# Shaping a minibinder against 5-hydroxyisourate hydrolase

The starting design, a 78-residue minibinder, sat with its second helix and third strand against 5-hydroxyisourate hydrolase from Mucoromycota. All structures and binding effects described here were computed rather than measured.

Target sequence: MSSIHKSPITCHVLIASLGIPGKEIDVKIEKLDENQFSVLSTSQTNNDGRCPNLLPQDYKVEKGIYRVTFETKEYFEKLGQACFYPYVQIVFEITQPEQHYHIPLLISPYSYTTYRGS

Starting binder: HYELENRTPEELIEILRRLGEENEGMEVSVERVGNRVRVVVYFRGELKIDVTLEQNERAIRGFLKFMAEEVEDFLDNQ

The predicted pose of the binder on its target:
């Protein structure tokens, strides 16, 4: 009833250079297990630049190292633009699995910013 | 909330600053850098965003919408 998140780990993409949400960007989330990342899920950003169902709402998050990959060059190529980044990977550590984790990406062809959102 | 269409870049910048004033622990700084606009956002004293936007309505409006959604998500998650 008070849950506002469909996934315990979420993302949100802004194409900062253009001022539009990064829609239809392929996104993958992985977890590090025994020195190798394994894919937990793949998704695509929606019209708002979000992946609201990146993981199932009842997914049991475990402590560990996670990596989210944004296929950014593929996105910019669809717009006929260059992108310095073939993809962007954001690696983060979860130590409190009960919390929500939000990974925003503000990206332009030659720079990006991320932070831990809510 | 804010009506963002048909606004000048200066009006959009002012709305962005008010977003910081209206949200506890959030500070927004906007500075003109040549023909671009640098936006720096702090949340509870921590630098969260440092982005340089094109000085045009579309880029500033897009960032404003993005930040408003990010702030709204934060409030809902409390």
């Amino acid at each position: 009833m008070s849950s506002i998140h469909k996934s315990p780990i979420t993302c949100h993409v802004l194409i900062a250079s253009l001022g539009i949400p990064g829609k239809e960007i392929d996104v993958k989330i992985e977890k590090l297990d025994e020195n190798q990342f394994s894919v937990l899920s793949t998704s695509q950003t929606n019209n708002d630049g979000r992946c609201p169902n990146l993981l199932p709402q009842d997914y049991k998050v475990e402590k560990g190292i996670y990596r989210v990959t944004f296929e950014t060059k593929e996105y910019f190529e669809k717009l006929g633009q260059a992108c310095f980044y073939p993809y962007v990977q954001i690696v983060f550590e979860i130590t409190q699995p009960e919390q929500h984790y939000h990974i925003p990406l503000l990206i332009s062809p030659y720079s990006y910013t991320t932070y831990r959102g809510s | 909330h804010y009506e963002l269409e048909n606004r000048t870049p200066e009006e959009l910048i002012e709305i962005l600053r008010r977003l910081g004033e209206e949200n506890e622990g959030m500070e927004v700084s906007v500075e003109r850098v040549g023909n671009r606009v640098r936006v720096v956002v702090y949340f509870r004293g921590e630098l969260k965003i440092d982005v340089t936007l094109e000085q045009n309505e579309r880029a500033i409006r897009g960032f404003l919408k993005f930040m408003a959604e990010e702030v709204e998500d934060f409030l809902d998650n409390q």

On the binder's helix, F63 and F66 covered target L14 and L106, E70 hydrogen-bonded to target H12, H102 and Y115, and E69 and D73 formed salt bridges with target R50. The strand leaned on target Y115. Each design carried binder mutations made on the best design so far, called the reference.

## The helix face

The first design combined F63V, at the contact with target L14 and L106, and E70M, at the three hydrogen bonds. Predicted binding was greatly reduced, and no reliable pose emerged. Valine covers less surface and methionine cannot replace those bonds, so either could have been responsible.

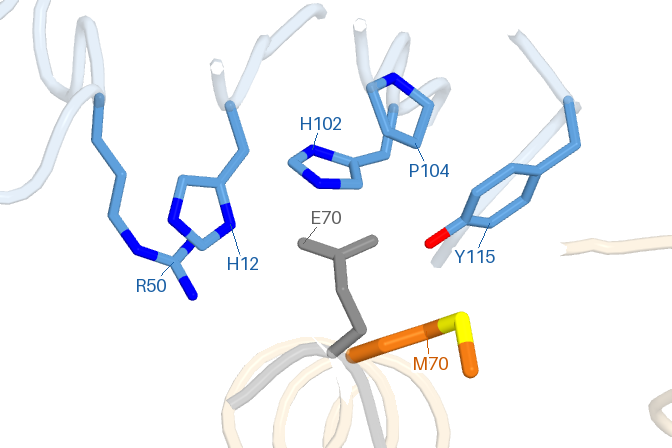
E70M overlaid on the earlier pose, with the old side chain gray, the new one orange, and target H12, R50, H102, P104 and Y115 blue. Here and below, any dashes link polar atoms that lie close in one sampled model; the discussion ignores those that don't recur across predictions.

E70M was then joined by A59T, F66L and D73W. Binder A59 had grazed target A16, L18 and G19, F66 had covered target H12, L14 and L106, and D73 had paired with target R50. Predicted binding fell sharply. The binder could not be placed with confidence, leaving the cause unresolved.

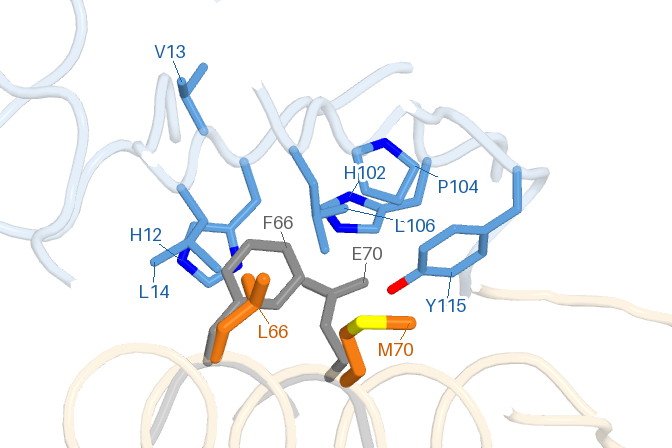
F66L and E70M overlaid on the earlier pose, near target H12, L14, H102 and L106.

## The strand beside target Y115

K48I replaced a lysine that lay against target Y115. Predicted binding was greatly improved, and this design became the reference. Isoleucine kept that contact, while binder N77 gained packing on target S118 and binder E69 lost its salt bridge. An uncharged, branched side chain may have better suited the aromatic ring and neighboring target R116.

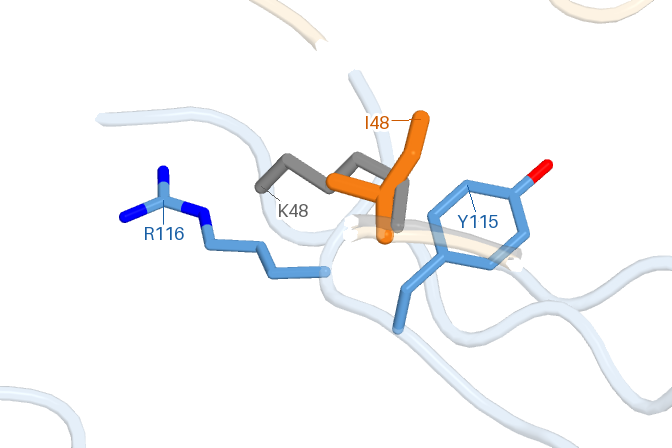
K48I beside target Y115 and R116.

Next came I48L and I49Y, at two residues resting on target Y115, with L53W and G62V, at residues skimming target A16 and target L14 and G19, respectively. The result was a large reduction in predicted binding, with no dependable pose. Three side chains grew, so crowding was plausible.

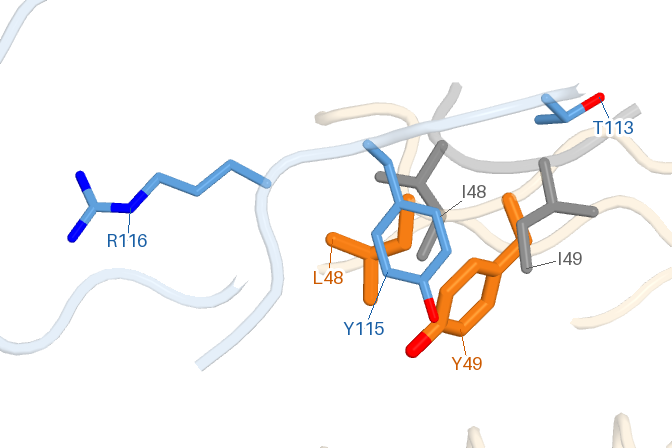
I49Y and I48L overlaid on the earlier pose, near target T113, Y115 and R116.

## The polar end of the helix

E69D shortened a side chain hydrogen-bonded to target H12, and N77L replaced one bonded to the backbone of target S118. Together they reduced predicted binding. Aspartate still touched the histidine and leucine scarcely reached the serine, so losing one or both hydrogen bonds probably mattered.

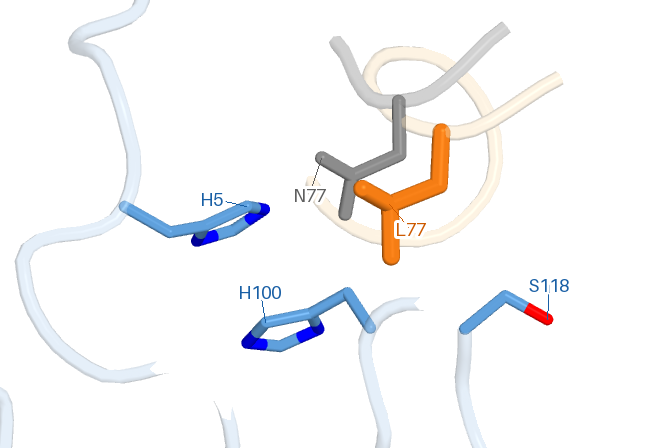
N77L among target H5, H100 and S118.

D73W alone replaced the salt-bridge partner of target R50. Predicted binding dropped steeply. Tryptophan made only glancing contacts, and although binder E69 and E70 now paired with the arginine, E69 left target H12. The small acid apparently held this polar cluster in a favorable arrangement.

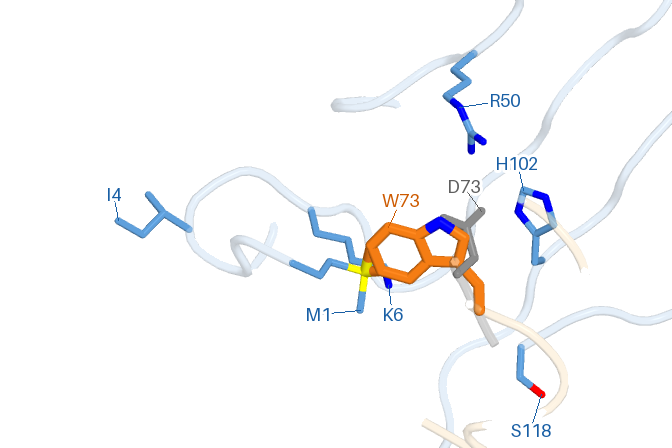
D73W near target M1, K6, R50 and S118.

## The hydrophobic center and its neighboring loop

F66Y added a hydroxyl to the ring covering target H12, L14 and L106. This greatly reduced predicted binding. Tyrosine retained those contacts and even hydrogen-bonded to target Y115, while binder E70 lost its packing on target P104. The contacts did not readily explain the loss, though burying a hydroxyl may have been costly.

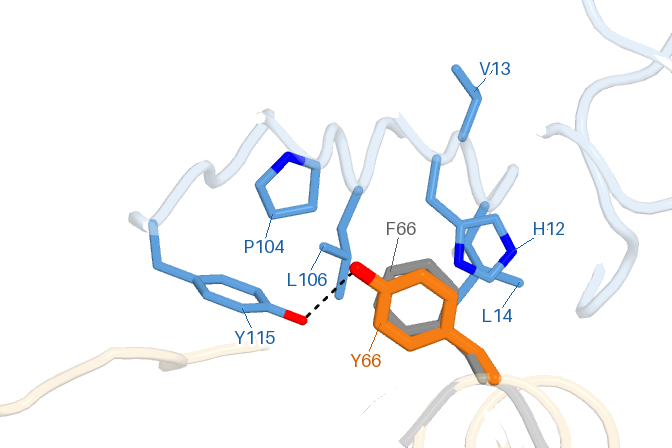
F66Y against target H12, L14, L106 and Y115.

L53E and G62A altered residues lightly touching target A16 and G19, while F63L and F66W changed both rings over target L14 and L106. Predicted binding was reduced. Tryptophan hydrogen-bonded to target H12 and alanine met target G19, but leucine hardly reached the hydrophobic patch and binder E69 lost hold of the histidine. Those losses may have outweighed the gains.

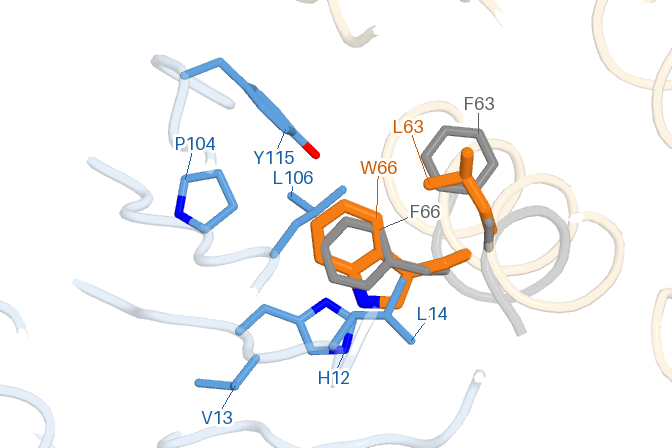
F66W and F63L with target H12, L14, P104, L106 and Y115.

L53N and A59I changed two residues that only brushed target A16, the alanine also skimming target G19. Predicted binding improved, and both mutations entered the reference. Isoleucine settled against target S17, L18 and G19, while asparagine remained peripheral. Filling space beside this loop was the likelier explanation, although neither mutation was tested alone.

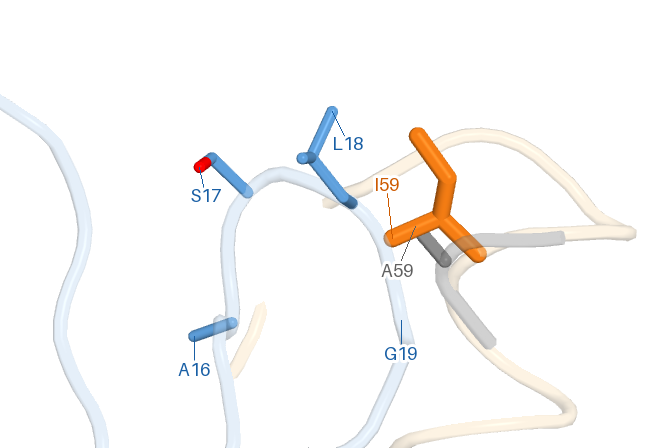
A59I beside target A16, S17, L18 and G19.

## Across the helix and strand

N53Y, R58M and M67W replaced residues in faint contact with target A16, L18 and the L106/Y115 pair, respectively, while D73Q removed the charge facing target R50. Predicted binding was much reduced, and the pose was uncertain. Added bulk or loss of the salt bridge could have contributed.

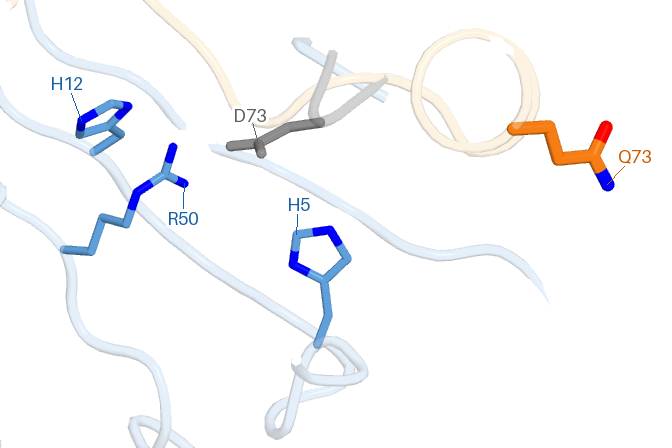
D73Q overlaid on the earlier pose, near target H5, H12 and R50.

I48V trimmed a residue that by now only grazed target Y115 and R116. Predicted binding was essentially unchanged, so the reference kept isoleucine. Valine made the same light contacts, suggesting that the extra carbon did little.

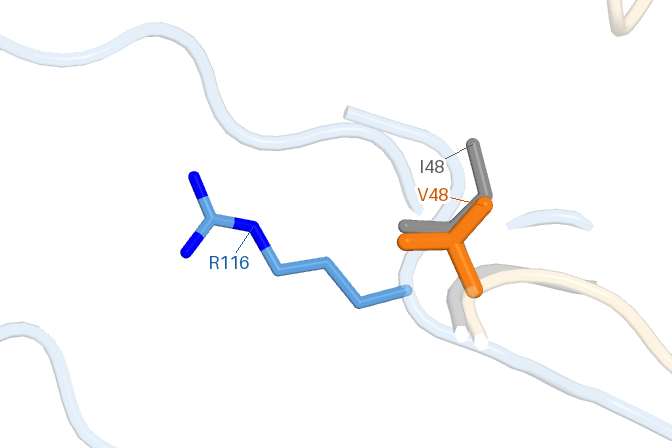
I48V beside target R116.

Another design combined I49L, at target Y115, with F63W and F66I, over target L14 and L106, and D73S, opposite target R50. A large drop in predicted binding followed. Leucine kept its contact, but tryptophan shifted to target A16, isoleucine lay on target L14, I20 and P21, and the salt bridge vanished. The helix seemed to have slipped from its seat.

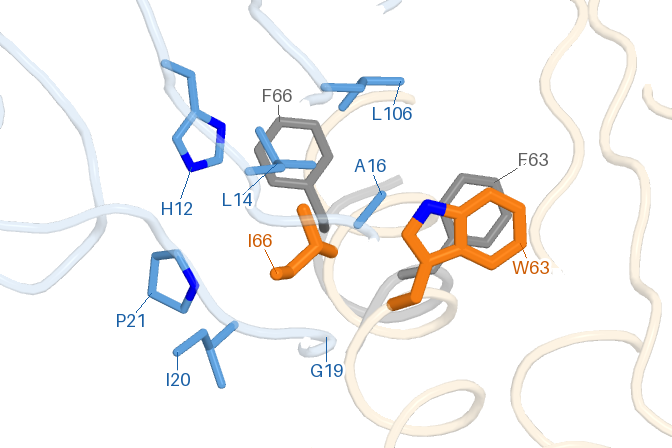
F66I and F63W among target L14, A16, I20, P21 and L106.

## The target's tail and the interface rim

F74D put an acid in place of a ring resting on target S118. Predicted binding was strongly reduced. Aspartate hydrogen-bonded to that serine, but binder V51 and E70 lost packing on target Y115. The new bond apparently could not replace an aromatic surface.

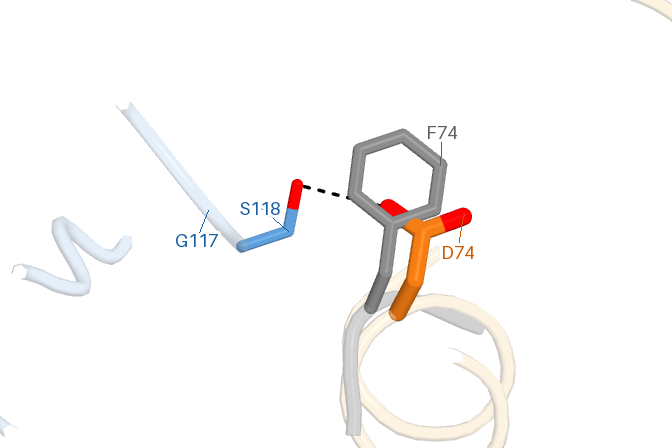
F74D beside target G117 and S118.

I49Y enlarged a residue lying on target Y115, and E70Q neutralized the glutamate bonded to target H12, H102 and Y115. The pair greatly reduced predicted binding. Tyrosine additionally reached target G117, while glutamine kept both histidine bonds but lost target Y115, a possible cause that this design could not isolate.

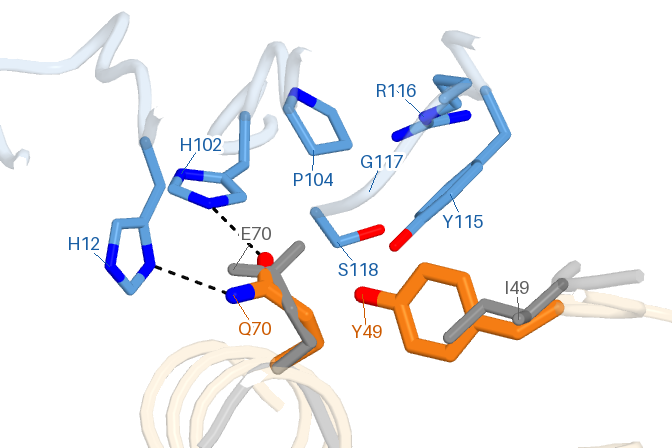
E70Q and I49Y with target H12, H102, Y115 and G117.

I48V returned alongside Q55G, E57D and M67I. Binder I48 and M67 had lightly touched the area around target Y115, Q55 had rested on target S17, and E57 had no lasting contact. Predicted binding was improved, and all four were carried forward. None of the new residues made firm contact, but binder V51 gained packing on target L106, as did binder N53 on target A16. The benefit may therefore have been indirect, through better seating of the strand.

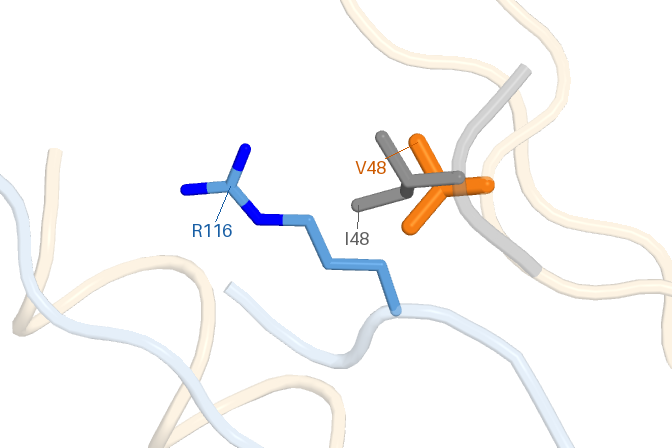
I48V near target R116.

E70Q was then made alone, at the glutamate linking target H12, H102 and Y115. Predicted binding fell far below that of the reference. Glutamine again bonded only to the histidines, and binder E69 lost contact with target H12. The full network probably required a carboxylate, with its charge and two acceptor oxygens.

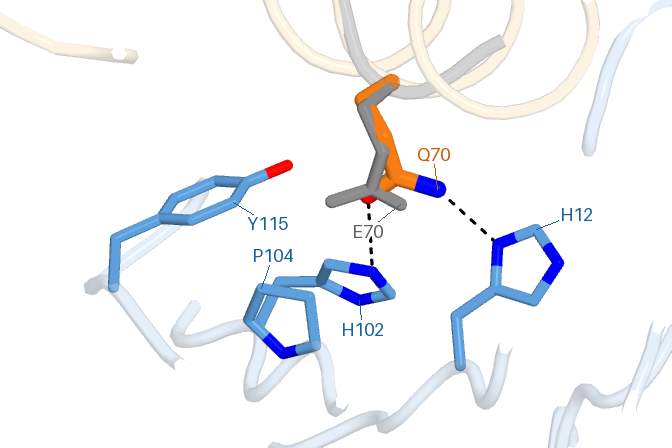
E70Q among target H12, H102, P104 and Y115.

F74Y modified the ring on target S118, and N77Y replaced an asparagine that bonded to target H5 and touched target H100. Predicted binding stayed about level, and the reference was retained. Binder Y74 preserved its contact and Y77 kept both partners, bonding to the backbone of target H5. This edge appeared to have room for larger side chains.

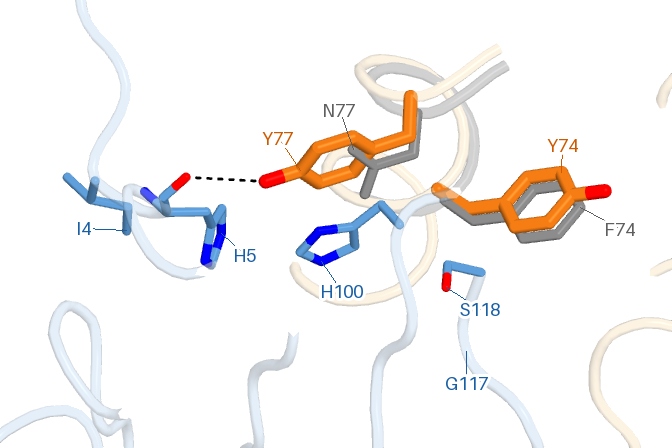
N77Y and F74Y with target H5, H100 and S118.

## What the target favors

The best design carried K48V, L53N, Q55G, E57D, A59I and M67I. Its interface was modelled confidently, and its predicted binding was greatly improved over the start.

Final binder: HYELENRTPEELIEILRRLGEENEGMEVSVERVGNRVRVVVYFRGELVIDVTNEGNDRIIRGFLKFIAEEVEDFLDNQ

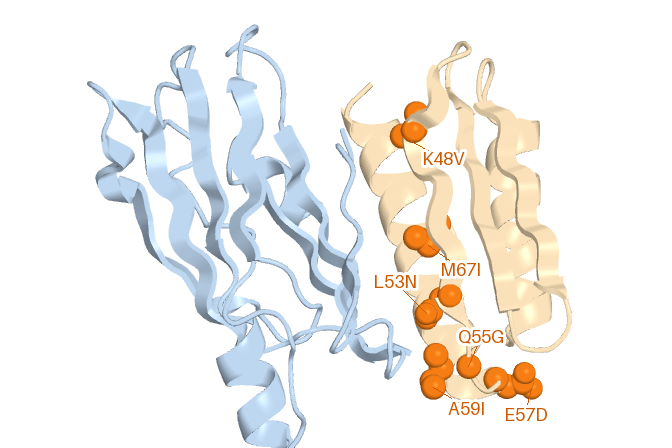
The final complex, with the target pale blue, the binder pale orange, and side chains that differ from the start as orange spheres.

The predictions favored keeping the helix's central contacts: phenylalanines at binder positions 63 and 66 over target L14 and L106, glutamate at 70 for target H12, H102 and Y115, and aspartate at 73 for target R50. Around them, they favored an aromatic ring at binder position 74, isoleucine or valine at 48, and hydrophobic strand residues at 49 and 51 against target Y115. Isoleucine at binder position 59, beside target L18, and a hydrogen-bonding residue at 77 were supported only by combined mutations.

The predictions disfavored a hydroxyl on binder F66, an amide at 70, tryptophan at 73 and aspartate at 74. An added hydrogen bond did not ensure better predicted binding, and the gains came from changes around an intact center.